Target, a ribose-phosphate pyrophosphokinase-like domain-containing protein from Nitrobacteraceae (possibly a single domain of it): MSTIALQTLPCGADAAKRLAARLGLACGEIAVHRFPDGELRVAVAPATDTAILYAPLDQPNDKLITLLFAAEALRRNGAKRLVLVAPYLCYMRQDAAFHAGEAISQRAMGNLLATTVDRVVTVNAHLHRTPDIRTVFPGIEA

Starting design, a 77-residue minibinder: SRFMNKLRVGVLQVMVEDLLAQTSVKDHRRRLRRLQKIGKKIVKLIKNPKNDDAEIGKKLDKAQAAVAKVAQEMRNQ

The site on the target combines a hydrophobic patch (Ile4, Leu19, Leu25, Ile52, Val85), a charged helix (Arg18, Arg22) and loops bearing Tyr88 and Val123. The binder's first helix covers the patch and meets the arginines, while its third helix rests against the loops. All structures and outcomes here are computed predictions, not experimental measurements.

## Trial 1

Q: What do Phe3Val and Arg75Asn do to the starting design?

A: The pair is predicted to be harmless but brings no gain, so the start remains the running best. In the binder's first helix, Phe3 lies against the target's Ile4, Leu25 and Ile52, whereas the smaller valine finds no lasting partner. In the third helix, asparagine only grazes the target's Tyr88, where arginine packed. A new hydrogen bond from binder Gln72 to target Asn124 may offset these losses.

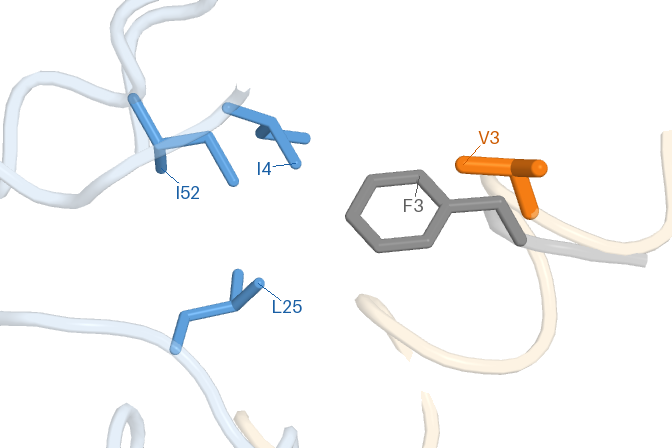
Phe3Val beside Ile4, Leu25 and Ile52, with the old side chain gray, the new one orange and these target residues blue. Each close-up shows one of several predicted models, with close polar atoms joined by dashes; a bond that most other predictions lack is treated as absent in the text.

## Trial 2

Q: How does Gln64Arg, in the third helix, fare?

A: It is about level by the score and is not kept. Both side chains lean on the target's Val123, and the hydrogen bond moves from the target backbone at Thr122 to that at Val123, apparently an even trade.

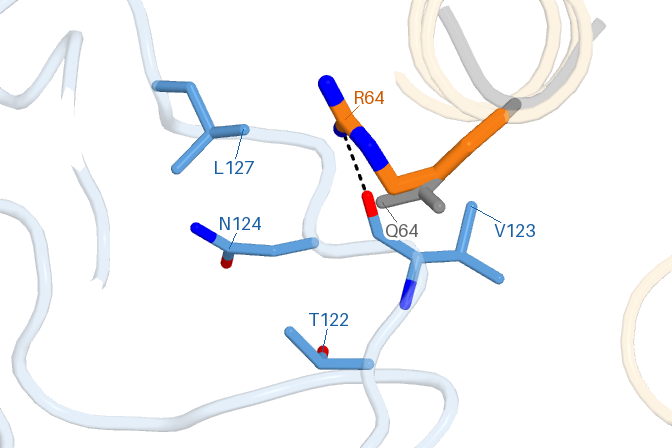
Gln64Arg with the target's Thr122, Val123, Asn124 and Leu127.

## Trial 3

Q: What follows from Arg8Gln and Gly10Gln in the first helix?

A: The design is far inferior by the score, and both edits are dropped. Each position gains contact: binder Gln8 settles against target Val121, while binder Gln10 hydrogen-bonds to target Arg22 and touches the neighboring Leu23. The binder's Phe3 loses the target's Leu25 and Ile52, but a similar loss is tolerated in trial 1, so the contacts do not readily explain the drop.

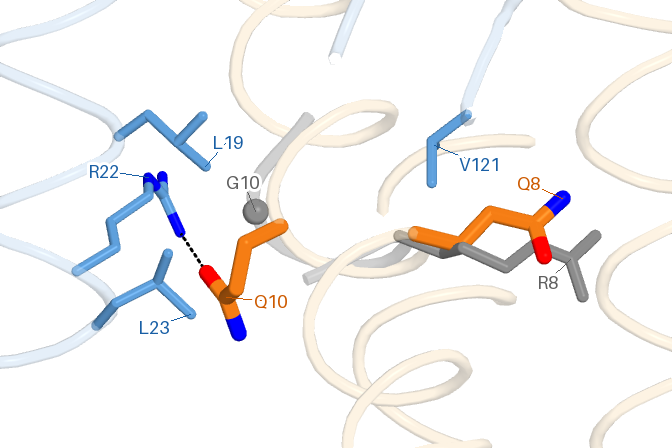
Arg8Gln and Gly10Gln with the target's Leu19, Arg22, Leu23 and Val121.

## Trial 4

Q: What is the effect of Val25Asn, in a binder loop?

A: The edit is predicted to be helpful and gives a new running best. Neither side chain keeps contact with the target, and binder Leu12 loses its packing on target Val123, so the interface offers no explanation. A polar asparagine may simply suit the loop better than a branched, hydrophobic valine.

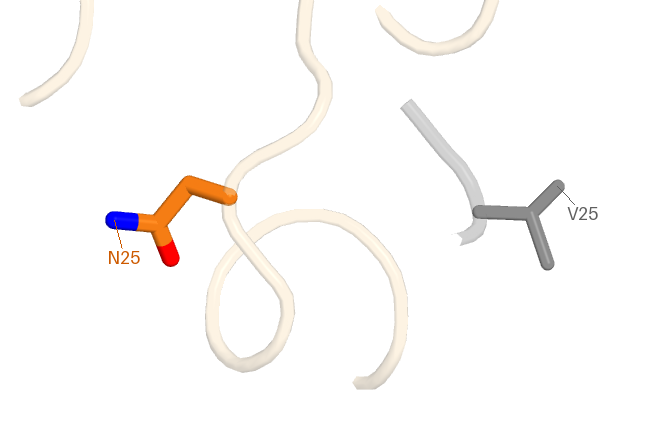
Val25Asn, with the old binder laid onto the new pose and no target residue near enough to draw.

## Trial 5

Q: With Asn25 in the binder, how do Asp18Gln and Gln22Lys fare?

A: These first-helix edits are predicted to be very harmful together and are discarded. Binder Asp18 forms a salt bridge with target Arg18, despite lying near the target's like-charged Asp14. Neutral glutamine gives up that bridge and only brushes the target's Ala15 and Tyr54. Binder position 22 has no steady partner before or after, so the lost bridge is the likelier cause, though neither edit is tested alone.

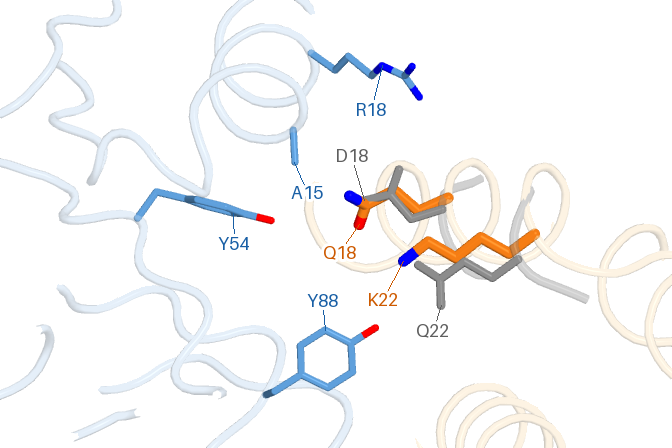
Asp18Gln and Gln22Lys with the target's Ala15, Arg18, Tyr54 and Tyr88.

## Trial 6

Q: What comes of Gln64Arg and Lys69Ser in the third helix?

A: The result is superior by the score and becomes the running best. Binder Arg64 again shifts the backbone hydrogen bond from target Thr122 to Val123, and now also reaches target Ala142. Binder position 69 stays out of steady contact. Elsewhere, the binder's Arg8 hydrogen-bonds to the Ala142 backbone, its Met4 meets target Glu141, and its Leu12 regains target Val123. This broader contact may explain the gain. Since Gln64Arg alone makes little difference to the starting design, it cannot take sole credit.

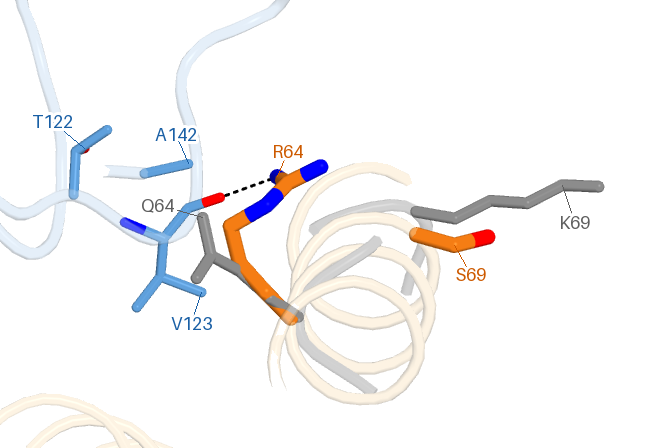
Gln64Arg and Lys69Ser with the target's Thr122, Val123 and Ala142.

## Trial 7

Q: How do Gly10His and Ala66Gly compare with the running best?

A: The score hardly moves, and neither is retained. Histidine packs against the target's Arg22 and Leu23, where glycine offered almost nothing, while binder position 66 has no regular partner either way. Binder Lys6 gains target Leu23 as binder Phe3 loses target Leu25, so gains and losses may cancel.

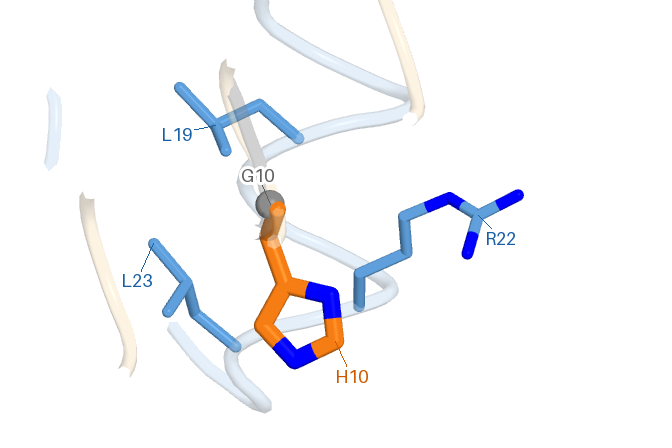
Gly10His with the target's Leu19, Arg22 and Leu23.

## Trial 8

Q: What happens with Met4Trp and Gly10Asp in the first helix?

A: They are predicted to be harmless, and the running best stands. Tryptophan exchanges methionine's contact with target Glu141 for the target's Val83 and Arg119, and aspartate rests on the target's Arg22 and Leu23. Binder Lys6 gains a hydrogen bond to the target backbone, but binder Arg8 loses one, and the binder's Phe3 and Leu7 shed some packing. The interface seems rearranged without being improved.

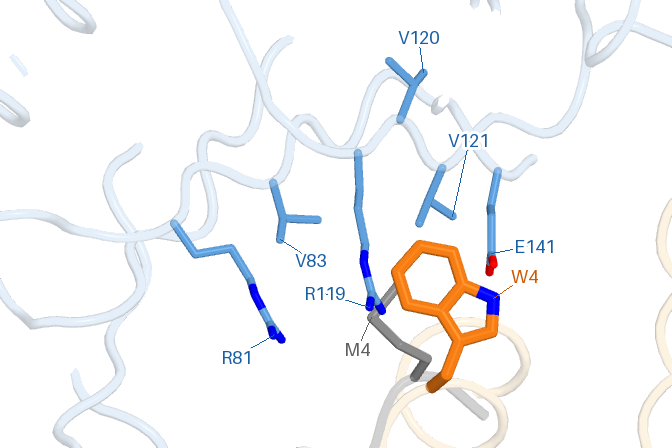
Met4Trp among target residues including Val83, Arg119 and Glu141.

## Trial 9

Q: What does Met4Asp do on its own?

A: It is roughly neutral by the score and is not adopted. Aspartate forms a salt bridge with target Arg119 but brings its negative charge close to target Glu141, where methionine packed. Binder Leu7 also loses target Ile52. Attraction and repulsion plausibly balance on this surface of mixed charge.

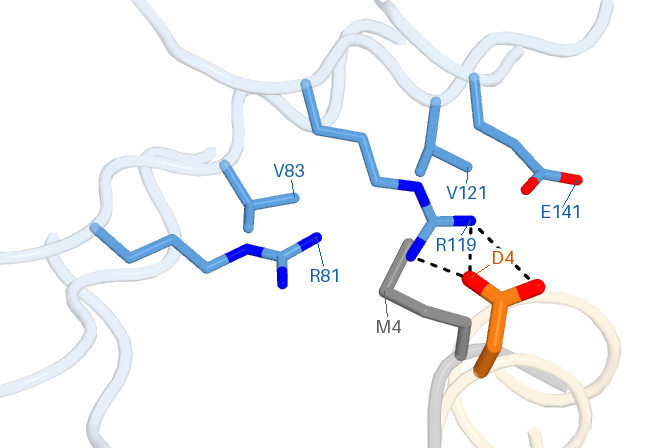
Met4Asp among target residues including Arg81, Arg119 and Glu141.

## Trial 10

Q: How does the design respond to Gln13Leu and Ala71Lys?

A: It is inferior by the score, so both are left behind. Leucine, in the first helix, still touches target Arg22 but cannot make glutamine's hydrogen bond to it. Lysine, in the third helix, reaches target Tyr88, whereas alanine only skimmed target Asn124. The target's Val123 also loses its packing with binder Leu12 and its hydrogen bond with binder Arg64. The missing hydrogen bonds may matter, but either edit could be responsible.

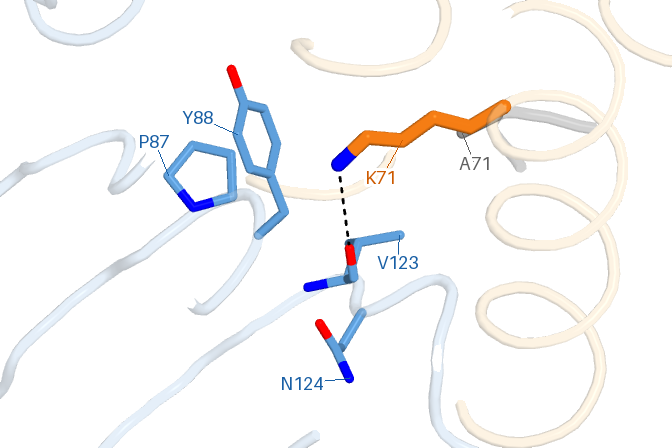
Ala71Lys with the target's Pro87, Tyr88, Val123 and Asn124.

## Trial 11

Q: What results from Gly10Ile with Ala71Lys?

A: This combination is predicted to be strongly harmful and is rejected. Both larger side chains add contact: isoleucine with the target's Leu19, Arg22 and Leu23, and lysine with its Tyr88, plus hydrogen bonds to its Asn124 and Pro87 backbone. However, binder Gln13 lets go of target Arg22 entirely, and binder Val14 loses target Ala15. Trials 10 and 11 share both Ala71Lys and the loss of Gln13's hydrogen bond, so both are suspects.

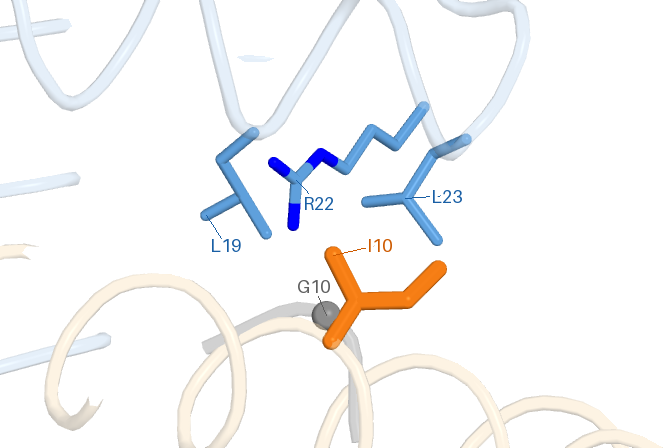
Gly10Ile with the target's Leu19, Arg22 and Leu23.

## Trial 12

Q: Where do Val11Asn and Glu17Asp, in the first helix, leave the design?

A: It is inferior to the running best by the score and is set aside. Valine packs against the target's Leu19 and Val85, while polar asparagine keeps only Val85. Glutamate bridges the target's Arg18 and Arg22, while the shorter aspartate reaches only Arg22. Target Val123 also loses binder Arg64's hydrogen bond and binder Ala68's packing. Poorer hydrophobic fit and shorter reach could both contribute.

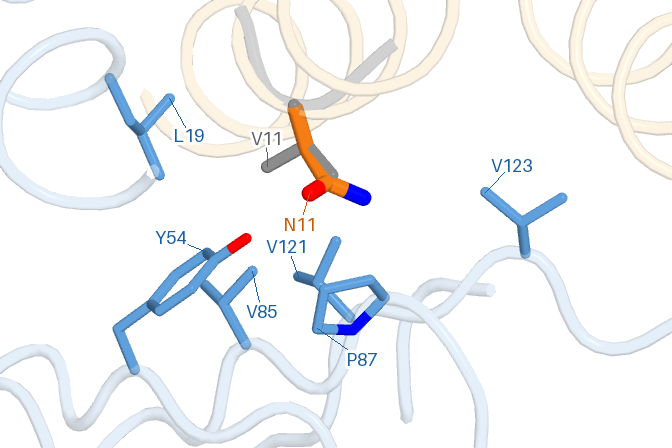
Val11Asn among target residues including Leu19, Val85 and Val123.

## Trial 13

Q: What does Gln72Met change in the third helix?

A: The edit is predicted to be harmless, with no benefit to carry forward. Glutamine's hydrogen bond to target His126 gives way to methionine packing on target His128, which suggests that either kind of contact serves here.

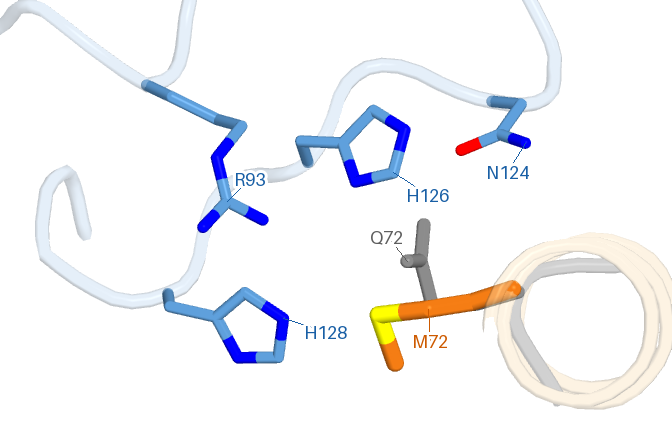
Gln72Met with the target's Arg93, Asn124, His126 and His128.

## Trial 14

Q: How does Gly10Phe fare alone?

A: By the score it roughly ties the running best, which stays. The ring lies on the target's Arg22 and Leu23, and the binder's Phe3 and Lys6 also reach that leucine. In exchange, the binder's Phe3 leaves target Leu25, its Gln13 stops packing on target Arg22, and its Arg8 loses the bond to target Ala142. There appears to be room for bulk here, but no net reward.

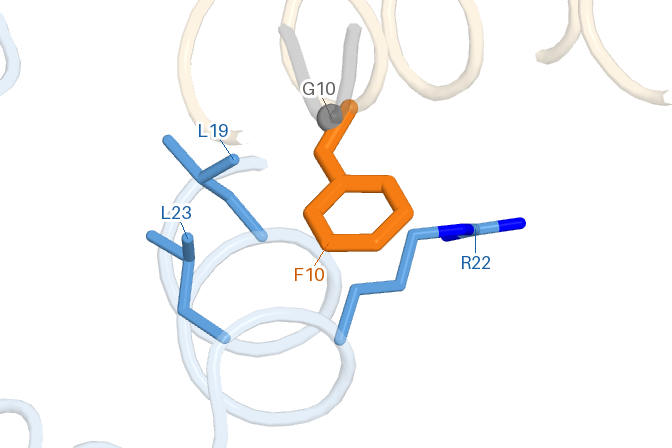
Gly10Phe with the target's Leu19, Arg22 and Leu23.

## Trial 15

Q: What is the outcome of Leu7Lys and Arg64Tyr?

A: The pair is predicted to be severely harmful and is not kept. Beforehand, binder Leu7 sits among the target's Leu19, Ile52 and Val85, and binder Arg64 holds the target's Val123 and Ala142. Afterwards the binder cannot be placed reliably, so its new contacts are unknown. The cost of burying a charge in the hydrophobic patch is a plausible cause, though the tyrosine may contribute.

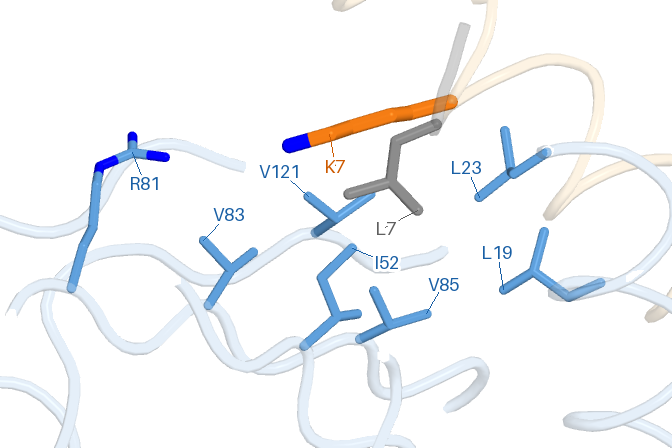
Leu7Lys among target residues including Leu19, Ile52 and Val85.

## Trial 16

Q: What does Leu7Phe do by itself?

A: It leaves the design far inferior by the score, so leucine stays. The ring keeps target Ile52 and gains target Leu23 but loses the target's Leu19 and Val85. Nearby, binder Phe3 slips off the target's Leu25 and Ile52, and binder Met4 off its Glu141. Both side chains are hydrophobic, so this spot probably selects for size and shape as well.

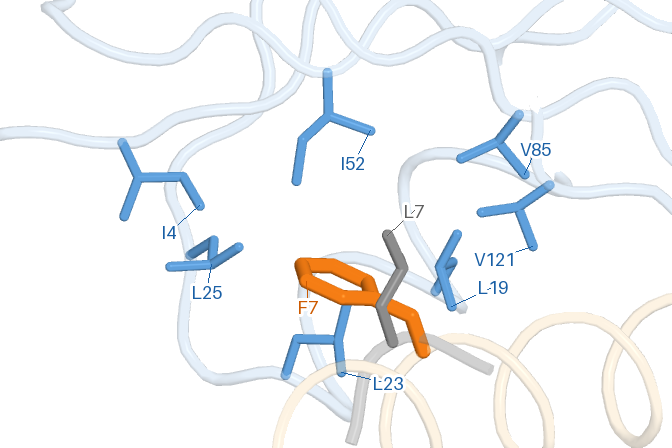
Leu7Phe among target residues including Leu19, Leu23, Ile52 and Val85.

## The final design

The overall best carries Val25Asn, Gln64Arg and Lys69Ser. It is far superior to the start by the score, and its interface is predicted with confidence.

Final sequence: SRFMNKLRVGVLQVMVEDLLAQTSNKDHRRRLRRLQKIGKKIVKLIKNPKNDDAEIGKKLDKARAAVASVAQEMRNQ

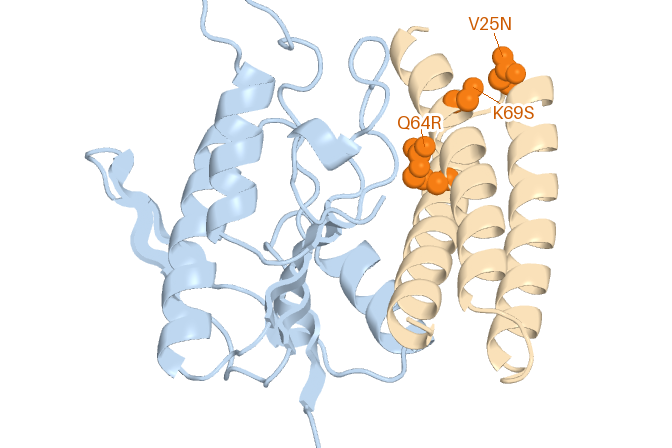
The whole final complex, with the target pale blue, the binder pale orange and side chains that differ from the start as orange spheres.

## What this target wants

The predictions favor a first helix with aliphatic side chains on the hydrophobic patch: binder Leu7 most clearly, alongside Val11 and Val14. They also favor the binder's acidic Glu17 and Asp18 and hydrogen-bonding Gln13 facing the target's Arg18 and Arg22, although the evidence for binder positions 11, 13, 17 and 18 comes from paired edits.

In the best design, the binder's Leu12, Met15, Val67 and Ala68 surround target Val123, and binder Arg64 bonds to its backbone. That arginine is favored in the company of binder Asn25 and Ser69, two polar residues with no steady target contact. Binder positions 3, 4, 72 and 75 appear more permissive, and position 10 accepts histidine, aspartate or phenylalanine without gain.

The predictions argue against phenylalanine or, probably, a charge at binder position 7, and against weakening the polar contacts with the target's Arg18 and Arg22. Designs with lysine at binder position 71, or with Arg8Gln plus Gly10Gln, also fare poorly despite new contacts. Added contact is best weighed against what it displaces, and the predictions favor keeping the snug hydrophobic center and its neighboring salt bridges intact.